Designing an antibody Fv against a bacterial monooxygenase

The target is antibiotic biosynthesis monooxygenase from Gammaproteobacteria: MAKVVLKGHIIIPKTNRQVILDELKKHIDLTRQESGCLIFQITQDNSDADKFWVYEEFVNKEAFDLHQARVHLSDWGRVSCGVQRYYEPLIVVD

The starting Fv, with its heavy chain (HC) and light chain (LC) each numbered sequentially: VH: QVQLVQSGAEVKKPGASVKVSCKAFGYNFTDGLIHWVRQAPGQGLEWVGWILPSSGLARYAQKFQGRVTMTRDTSISTAYMELSRLRSDDTAVYYCARNDRRSRIAFPSWGQGTMVTVSS VL: DIQMTQSPSSVSASVGDRVTIACQASQYGSNNLNWYQQRPGKAPQLLIYAASTLHSGVPSRFSGSGSGTDFTLTINSLQPEDFATYYCQQLDDLRFTFGGGTKLEIK

Predicted structure:
Amino acid sequence: MAKVVLKGHIIIPKTNRQVILDELKKHIDLTRQESGCLIFQITQDNSDADKFWVYEEFVNKEAFDLHQARVHLSDWGRVSCGVQRYYEPLIVVD
Amino acid sequence: QVQLVQSGAEVKKPGASVKVSCKAFGYNFTDGLIHWVRQAPGQGLEWVGWILPSSGLARYAQKFQGRVTMTRDTSISTAYMELSRLRSDDTAVYYCARNDRRSRIAFPSWGQGTMVTVSS
Amino acid sequence: DIQMTQSPSSVSASVGDRVTIACQASQYGSNNLNWYQQRPGKAPQLLIYAASTLHSGVPSRFSGSGSGTDFTLTINSLQPEDFATYYCQQLDDLRFTFGGGTKLEIK
Repeated sequence: MAKVVLKGHIIIPKTNRQVILDELKKHIDLTRQESGCLIFQITQDNSDADKFWVYEEFVNKEAFDLHQARVHLSDWGRVSCGVQRYYEPLIVVD
Repeated sequence: QVQLVQSGAEVKKPGASVKVSCKAFGYNFTDGLIHWVRQAPGQGLEWVGWILPSSGLARYAQKFQGRVTMTRDTSISTAYMELSRLRSDDTAVYYCARNDRRSRIAFPSWGQGTMVTVSS
Repeated sequence: DIQMTQSPSSVSASVGDRVTIACQASQYGSNNLNWYQQRPGKAPQLLIYAASTLHSGVPSRFSGSGSGTDFTLTINSLQPEDFATYYCQQLDDLRFTFGGGTKLEIK
């Protein structure tokens, strides 16, 4: 069972930020209810109000891919179209 | 302009397999799912399944589990649906469709359809 | 799996009429309900998504409403091009289900 880790940051622009953040709270709650989600953390940078650090762990690649499919079909997926995403390559942990 | 172009009509015998292709134009192929929907003559629409092009993960309707395989080739922006152990009641037009994040759960773009005829 | 029941299965109407088509889910779901129009020999076309949002380019005479298990598509002042078959569609647990369709015929 090879755990997968996604980390990096996102840029949530000041325009519509509160709407995006409100939907993000729902997204976090729903993601943490996925049986394959181990960790799902998004935290605002201490200095840059636009920047949010992302750290995610899933039990395996299939769990991560299923999460990605859910995002494509979600309100978060729609609302976050303007969010810029800067992720490191997906890490596979044996 | 988003466009989905499917392979041509197929005539098959019972027990054979068919593989239908769906080539995408006008958007980033890994943005959103590709769905397959079929329609038997004079009948309604029936969802077959979807594929996530970025990873190749697929989910199928229970009715087709074990007989359908969905794949893709991202280098040519093409999705495939293969249906095996064909029966006469698999005769239908097979459509590919895509969802996007703007419409969320809906299919704003459809292929032209591929007629698959299964006859002895 | 969620099941979708459309009614009526067919309806005859005249140009200018108001028509309402119903779609009922077998269990309480979300407002993830879509409506499609299909003309003979053509692929389906998206009309409405998320129960009530008109897809780009769809005439304002089309409207959708409802929530929970009961949804409707309303066509005000029918035009000749509206004679087609209409399908509802629901998403539940990453799986999709279409209703059986409603054929709208000219009287």

All structures and binding effects described here are predicted by computation, not measured.

Q: HC I105, in CDR-H3, only grazes target L73. What happens to predicted binding if we go with I105S?

A: It improves, and this mutant becomes the current lead. Serine also just grazes L73, but HC N99 gains a hydrogen bond to the backbone of target H72, while HC L52 packs against target D65 and HC S55 hydrogen-bonds to it. The smaller side chain probably lets the heavy-chain loops settle closer.

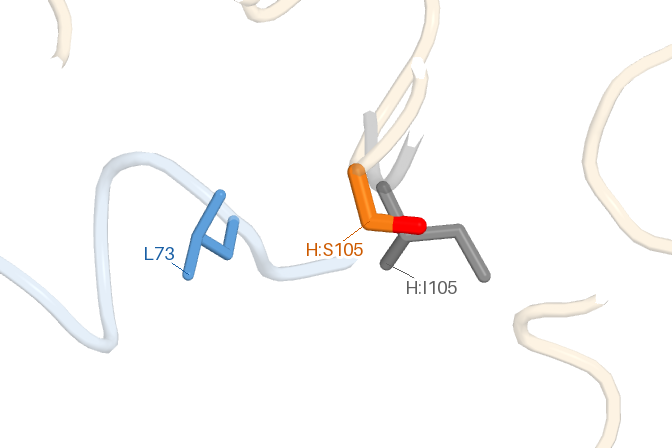
HC I105S beside target L73, with the old side chain in gray, the new one in orange and the target in blue. The close-ups each come from a single predicted structure, whose polar contacts are dashed; the discussion ignores those that don't recur across predictions.

Q: HC S105 makes only light contact with target L73. Could you tell me whether S105V tends to improve or spoil modelled binding?

A: It tends to spoil it, so serine stays. Valine does pack against L73, but HC N99 loses its own packing there and HC R101 leaves target G77. Like isoleucine, valine is beta-branched and may crowd its neighbours.

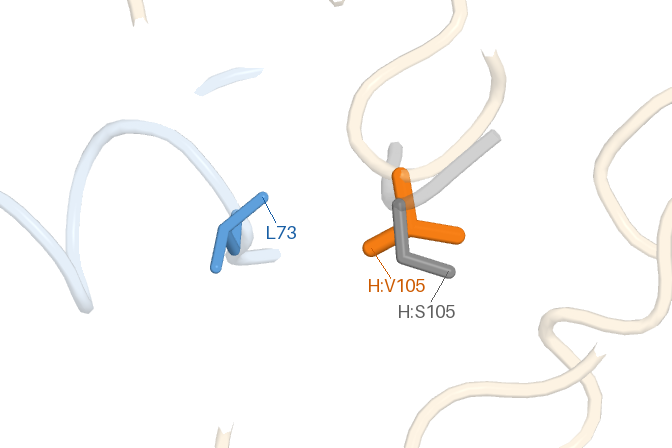
HC S105V beside target L73.

Q: HC L33, in CDR-H1, rests on target A69 and L73. HC N99, in CDR-H3, bonds to the target H72 backbone and lies against L73. Do L33I and N99F give better predicted affinity than the current lead has?

A: No, far poorer. Both new side chains pack against H72 and L73, but the backbone bond is gone, along with the HC S55 bond to target D65 and some packing by HC L52 and R104. Added hydrophobic bulk seems a poor trade for those bonds, though neither replacement can be blamed alone.

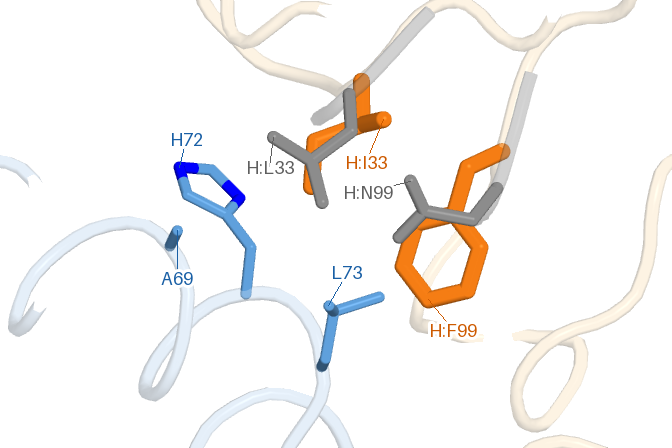
HC L33I and N99F with target A69, H72 and L73.

Q: HC D31 and G32, in CDR-H1, brush target H72. In CDR-H2, HC L52 and S55 lie against target D65, the serine also hydrogen-bonding to it. What happens with D31Y, G32N, L52Q and S55Y together?

A: Predicted binding gets much weaker. The mutant cannot be placed reliably on the target, so there are no new contacts to read. Three replacements add bulk and two alter the partners of D65, and any of them could contribute.

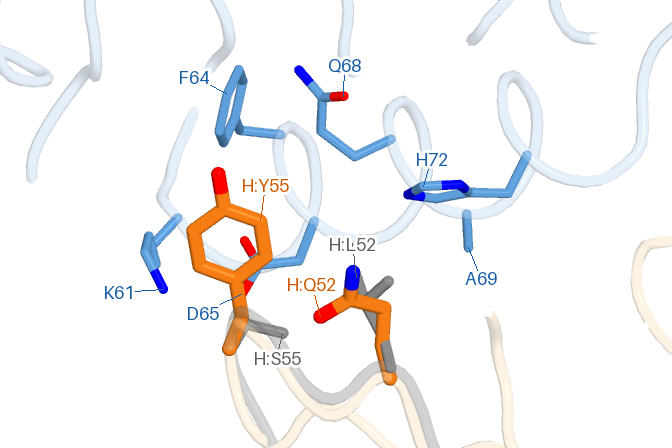
HC S55Y and L52Q with target K61, F64, D65, Q68, A69 and H72.

Q: LC D93, in CDR-L3, has no consistent contact with the target. Would you expect D93G to improve or spoil binding?

A: It seems to do neither in the prediction, and aspartate stays. Glycine makes no lasting contact either, which suggests that this side chain contributes little.

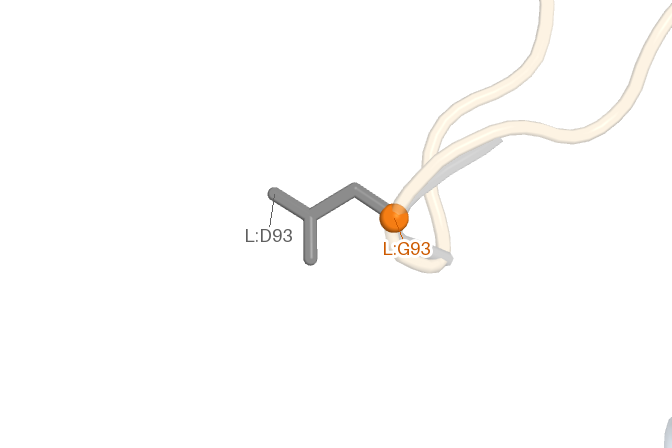
LC D93G, with no target residue near enough to draw.

Q: HC R102, in CDR-H3, skims target R78 and C81. Does R102N give better computed affinity than the current lead has?

A: No, about equal, so arginine remains. Asparagine skims only R78. Removing a positive charge near a target arginine might sound helpful, but the contact is probably too slight to matter.

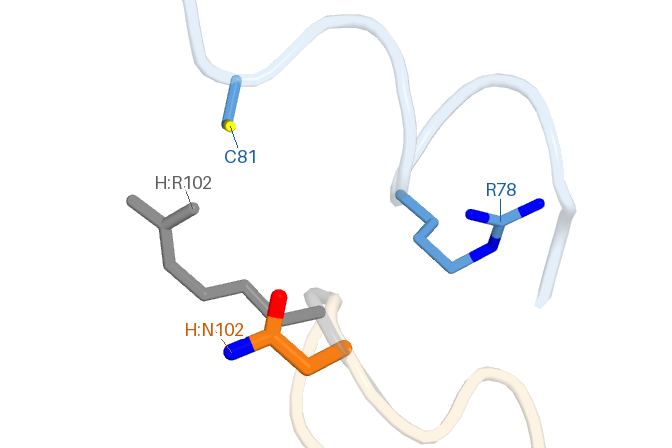
HC R102N with target R78 and C81.

Q: HC S55 sits against target D65 and hydrogen-bonds to it. What becomes of predicted binding with S55D?

A: It gets much weaker. The aspartate forms a salt bridge with target K61 but still sits against D65. A hydrogen-bond donor has become a second negative charge, and the lost bond and new repulsion likely outweigh the bridge.

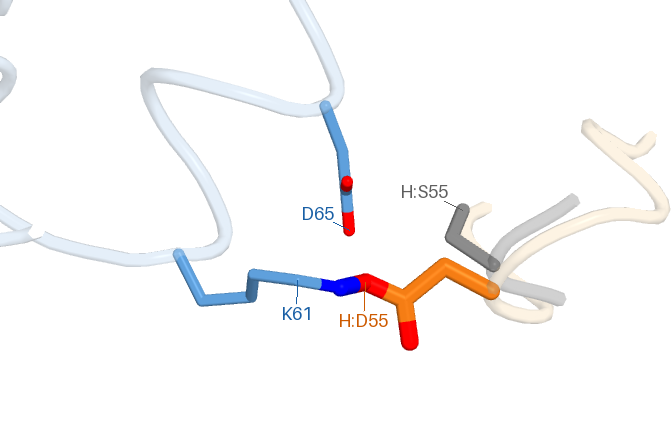
HC S55D with target K61 and D65.

Q: HC S54, in CDR-H2, has no stable target contact. HC R101, in CDR-H3, packs against target G77 and C81, close to the like charge of target R85. Do S54E and R101P tend to improve or spoil modelled binding?

A: They tend to improve it, and both enter the current lead. Glutamate hydrogen-bonds to target H72, while proline only brushes H72, G77, R78 and C81. HC L33 gains packing with H72 and HC L52 with target Q68 and A69, although HC S55 sits less closely against target D65. The new bond, relief of charge repulsion or a stiffer loop could each help; this mutant does not separate them.

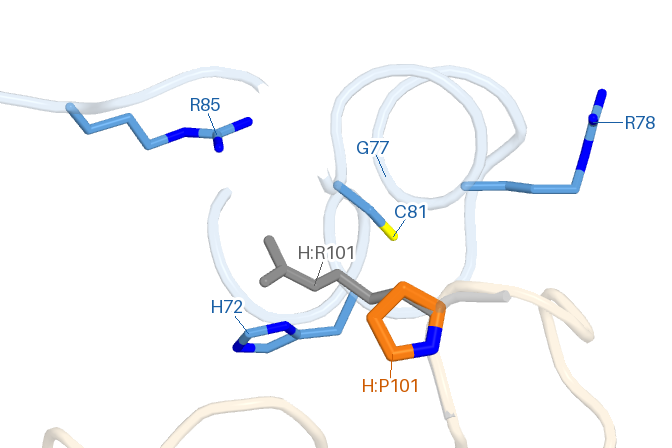
HC R101P with target H72, G77, R78, C81 and R85.

Q: HC L52 now lies across target D65, Q68 and A69. Does L52N beat the current lead in predicted affinity?

A: No, it is far poorer. Asparagine makes only glancing contact with Q68, A69 and H72. HC S55 regains packing with D65, but it and HC E54 lose their hydrogen bonds, and HC L33 leaves A69. Leucine's nonpolar bulk appears to seat CDR-H2 on the helix so that its polar neighbours can bond.

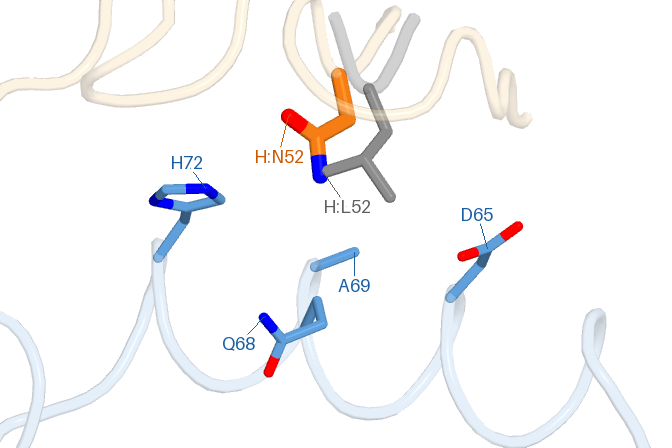
HC L52N with target D65, Q68, A69 and H72.

Q: HC A106, in CDR-H3, makes no regular contact with the target. What happens to computed binding if we go with A106G?

A: Nothing really; it is roughly unchanged, and the current lead stands. Glycine also stays clear of the target. HC R104 stops packing against target R78, apparently at little cost.

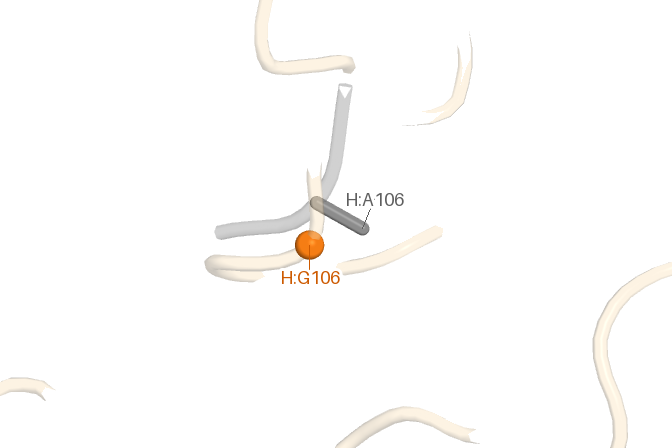
HC A106G, with no target residue close enough to show.

Q: HC L33 rests against target A69, H72 and L73. Could you say whether L33D is predicted to improve or spoil binding?

A: It is predicted to spoil it badly, and no dependable bound arrangement emerges. The likely reason is that a carboxylate would have to shed its water to sit on a largely nonpolar patch.

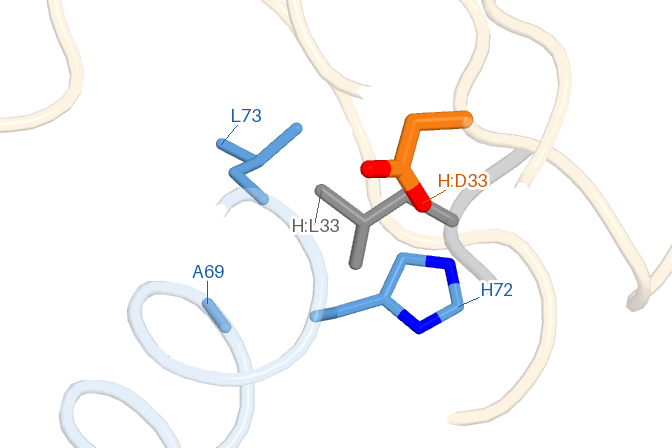
HC L33D with target A69, H72 and L73.

Q: HC L33 covers that same patch, while HC R104, in CDR-H3, lies against target D75 and R78 and forms a salt bridge with D75. Do L33Y and R104Y give better modelled affinity than the current lead has?

A: No, poorer, and the binder shifts on the target. HC Y33 keeps A69 and H72 but loses L73, and HC Y104 keeps only R78. HC L57 reaches target E62 and LC Y28 bonds to D75, but HC L52 loses its packing and HC E54 nears the like charge of target D65. A ring at position 33 may lever CDR-H2 out of place, though either replacement could be responsible.

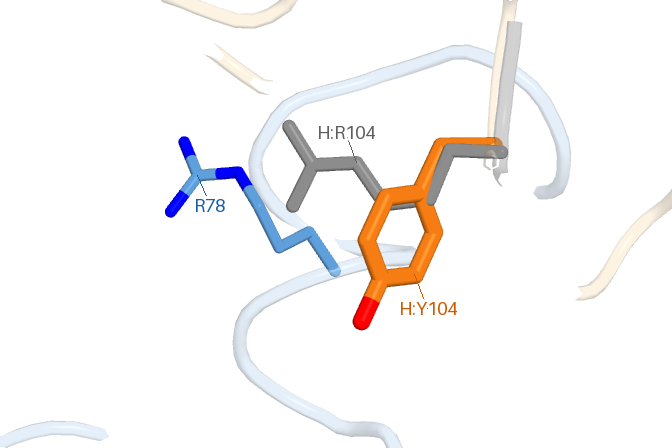
HC R104Y beside target R78, with the old binder laid onto the new pose.

Q: HC W50, in CDR-H2, rests on target A69, and HC S55 bonds to target D65. HC N99 bonds to the target H72 backbone and packs against target L73, which HC S105 grazes. What happens with W50Y, S55D, N99Q and S105G?

A: Predicted binding gets much weaker, and the binder's placement is too uncertain to assign contacts. S55D is very damaging alone in an earlier lead and may be enough here, so little can be concluded about the other three.

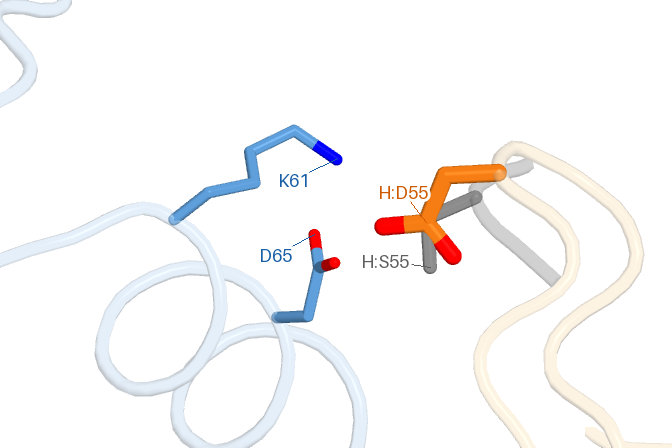
HC S55D with target K61 and D65, the mutant laid onto the earlier design's pose.

Q: HC P108, in CDR-H3, has no sustained target contact. Does P108A tend to help or harm computed binding?

A: It seems to do neither, so the current lead stands. Alanine does not engage the target, and although HC S105 now packs against target L73, that brings no clear benefit.

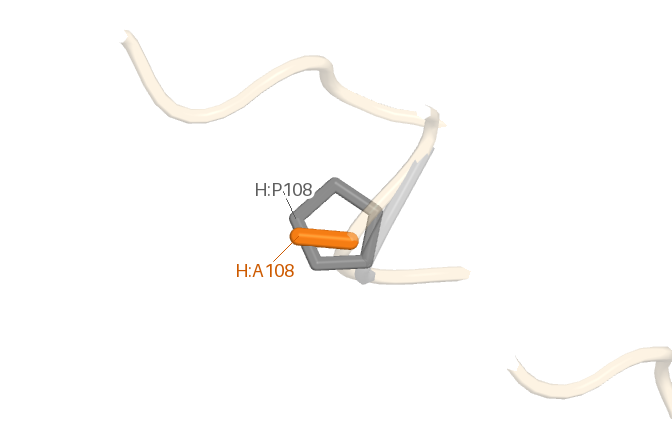
HC P108A, with no target residue near enough to draw.

Q: LC L91, in CDR-L3, sits against target L73. Does L91F give better predicted affinity than the current lead has?

A: No, about equal, and leucine stays. Phenylalanine meets the same residue, so this position appears to accept either hydrophobic side chain without rewarding the extra size.

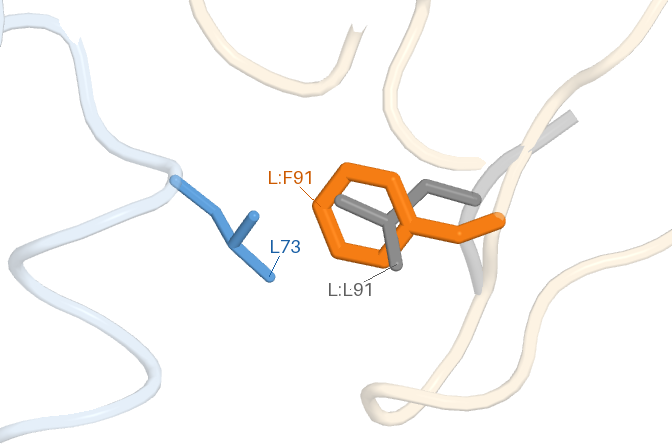
LC L91F beside target L73.

Q: In CDR-H1, HC T30 and D31 brush target H72, and HC L33 covers target A69, H72 and L73. LC L94, in CDR-L3, lies along target R70. What happens with HC T30S, D31H and L33V plus LC L94V?

A: Modelled binding gets much weaker. HC S30 loses touch, HC H31 still brushes H72, HC V33 only grazes H72 and L73, and LC V94 moves to target L66. New contacts appear, including a backbone bond from HC G32 to H72, but target D65 loses its HC S55 bond and HC L52 packing. Valine may be too short to stand in for these leucines, though no replacement is isolated.

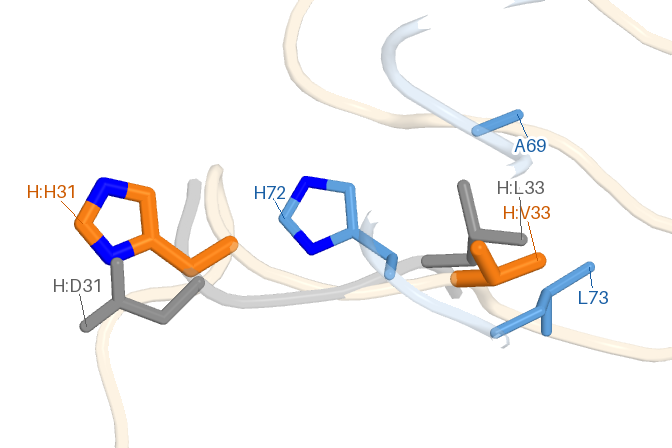
HC L33V and D31H with target A69, H72 and L73.

Q: HC R104 packs against target D75 and R78, with a salt bridge to D75. HC A106, HC P108 and, in CDR-L3, LC D92 have no regular target contact. Do HC R104G, A106G and P108A with LC D92Y tend to improve or spoil predicted binding?

A: They tend to improve it, and all four enter the current lead. HC G104 only skims target H72, L73 and R78, and the other three still make no lasting contact. New packing joins LC Y49 to R78, HC S105 to L73 and HC R59 to target L66. Since A106G and P108A are each neutral alone, one reading is that removing the long arginine lets other residues approach. An indirect effect of D92Y, or of the combination, remains possible.

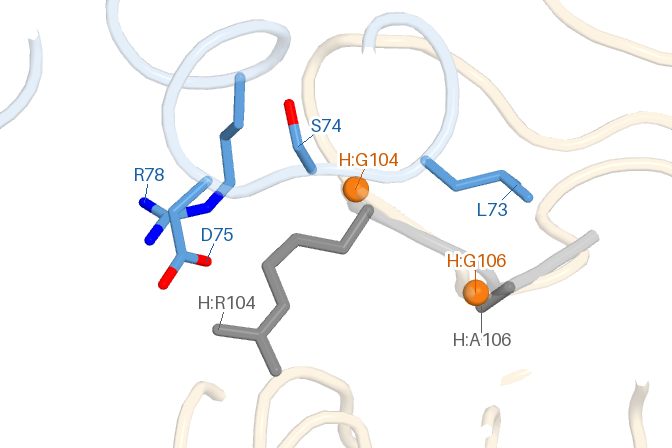
HC R104G and A106G with target L73, S74, D75 and R78.

This last mutant is the best overall and is predicted to bind far better than the start, with a confidently modelled interface. It carries HC S54E, R101P, R104G, I105S, A106G and P108A, and LC D92Y: VH: QVQLVQSGAEVKKPGASVKVSCKAFGYNFTDGLIHWVRQAPGQGLEWVGWILPESGLARYAQKFQGRVTMTRDTSISTAYMELSRLRSDDTAVYYCARNDPRSGSGFASWGQGTMVTVSS VL: DIQMTQSPSSVSASVGDRVTIACQASQYGSNNLNWYQQRPGKAPQLLIYAASTLHSGVPSRFSGSGSGTDFTLTINSLQPEDFATYYCQQLYDLRFTFGGGTKLEIK

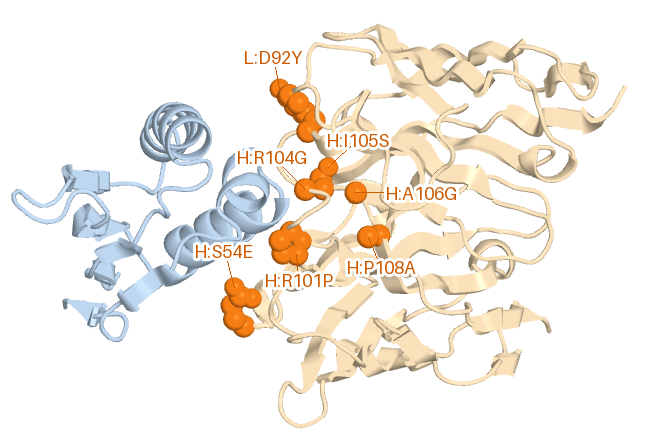
The final complex, with the target in pale blue, the binder in pale orange and side chains that differ from the start as orange spheres.

The predictions favor a binder that covers the helical patch at target A69 and L73 with well-fitted hydrophobic side chains. HC L33 spans both, HC W50 meets A69, and LC L91 and F96 meet L73. At the flanks, HC L57 lies on target D65 and L66, and LC L94 on target R70. Leucine is the safest choice at HC 33 and 52: a charge at the first or a small amide at the second is very costly, and every combination that alters either also fares worse. LC 91 accepts leucine or phenylalanine.

Around that core, they favor precisely placed polar groups: HC S55 for target D65, HC E54 for target H72 and HC N99 for the H72 backbone. The final model also has a salt bridge from HC R59 to target E62.

In CDR-H3 they favor serine over beta-branched residues at HC 105 and, on the evidence of combined replacements only, compact uncharged residues over arginine at HC 101 and 104, near target R85 and R78. They disfavor an acid next to target D65, and any gain in local packing or charge pairing that comes at the cost of the surrounding hydrogen bonds.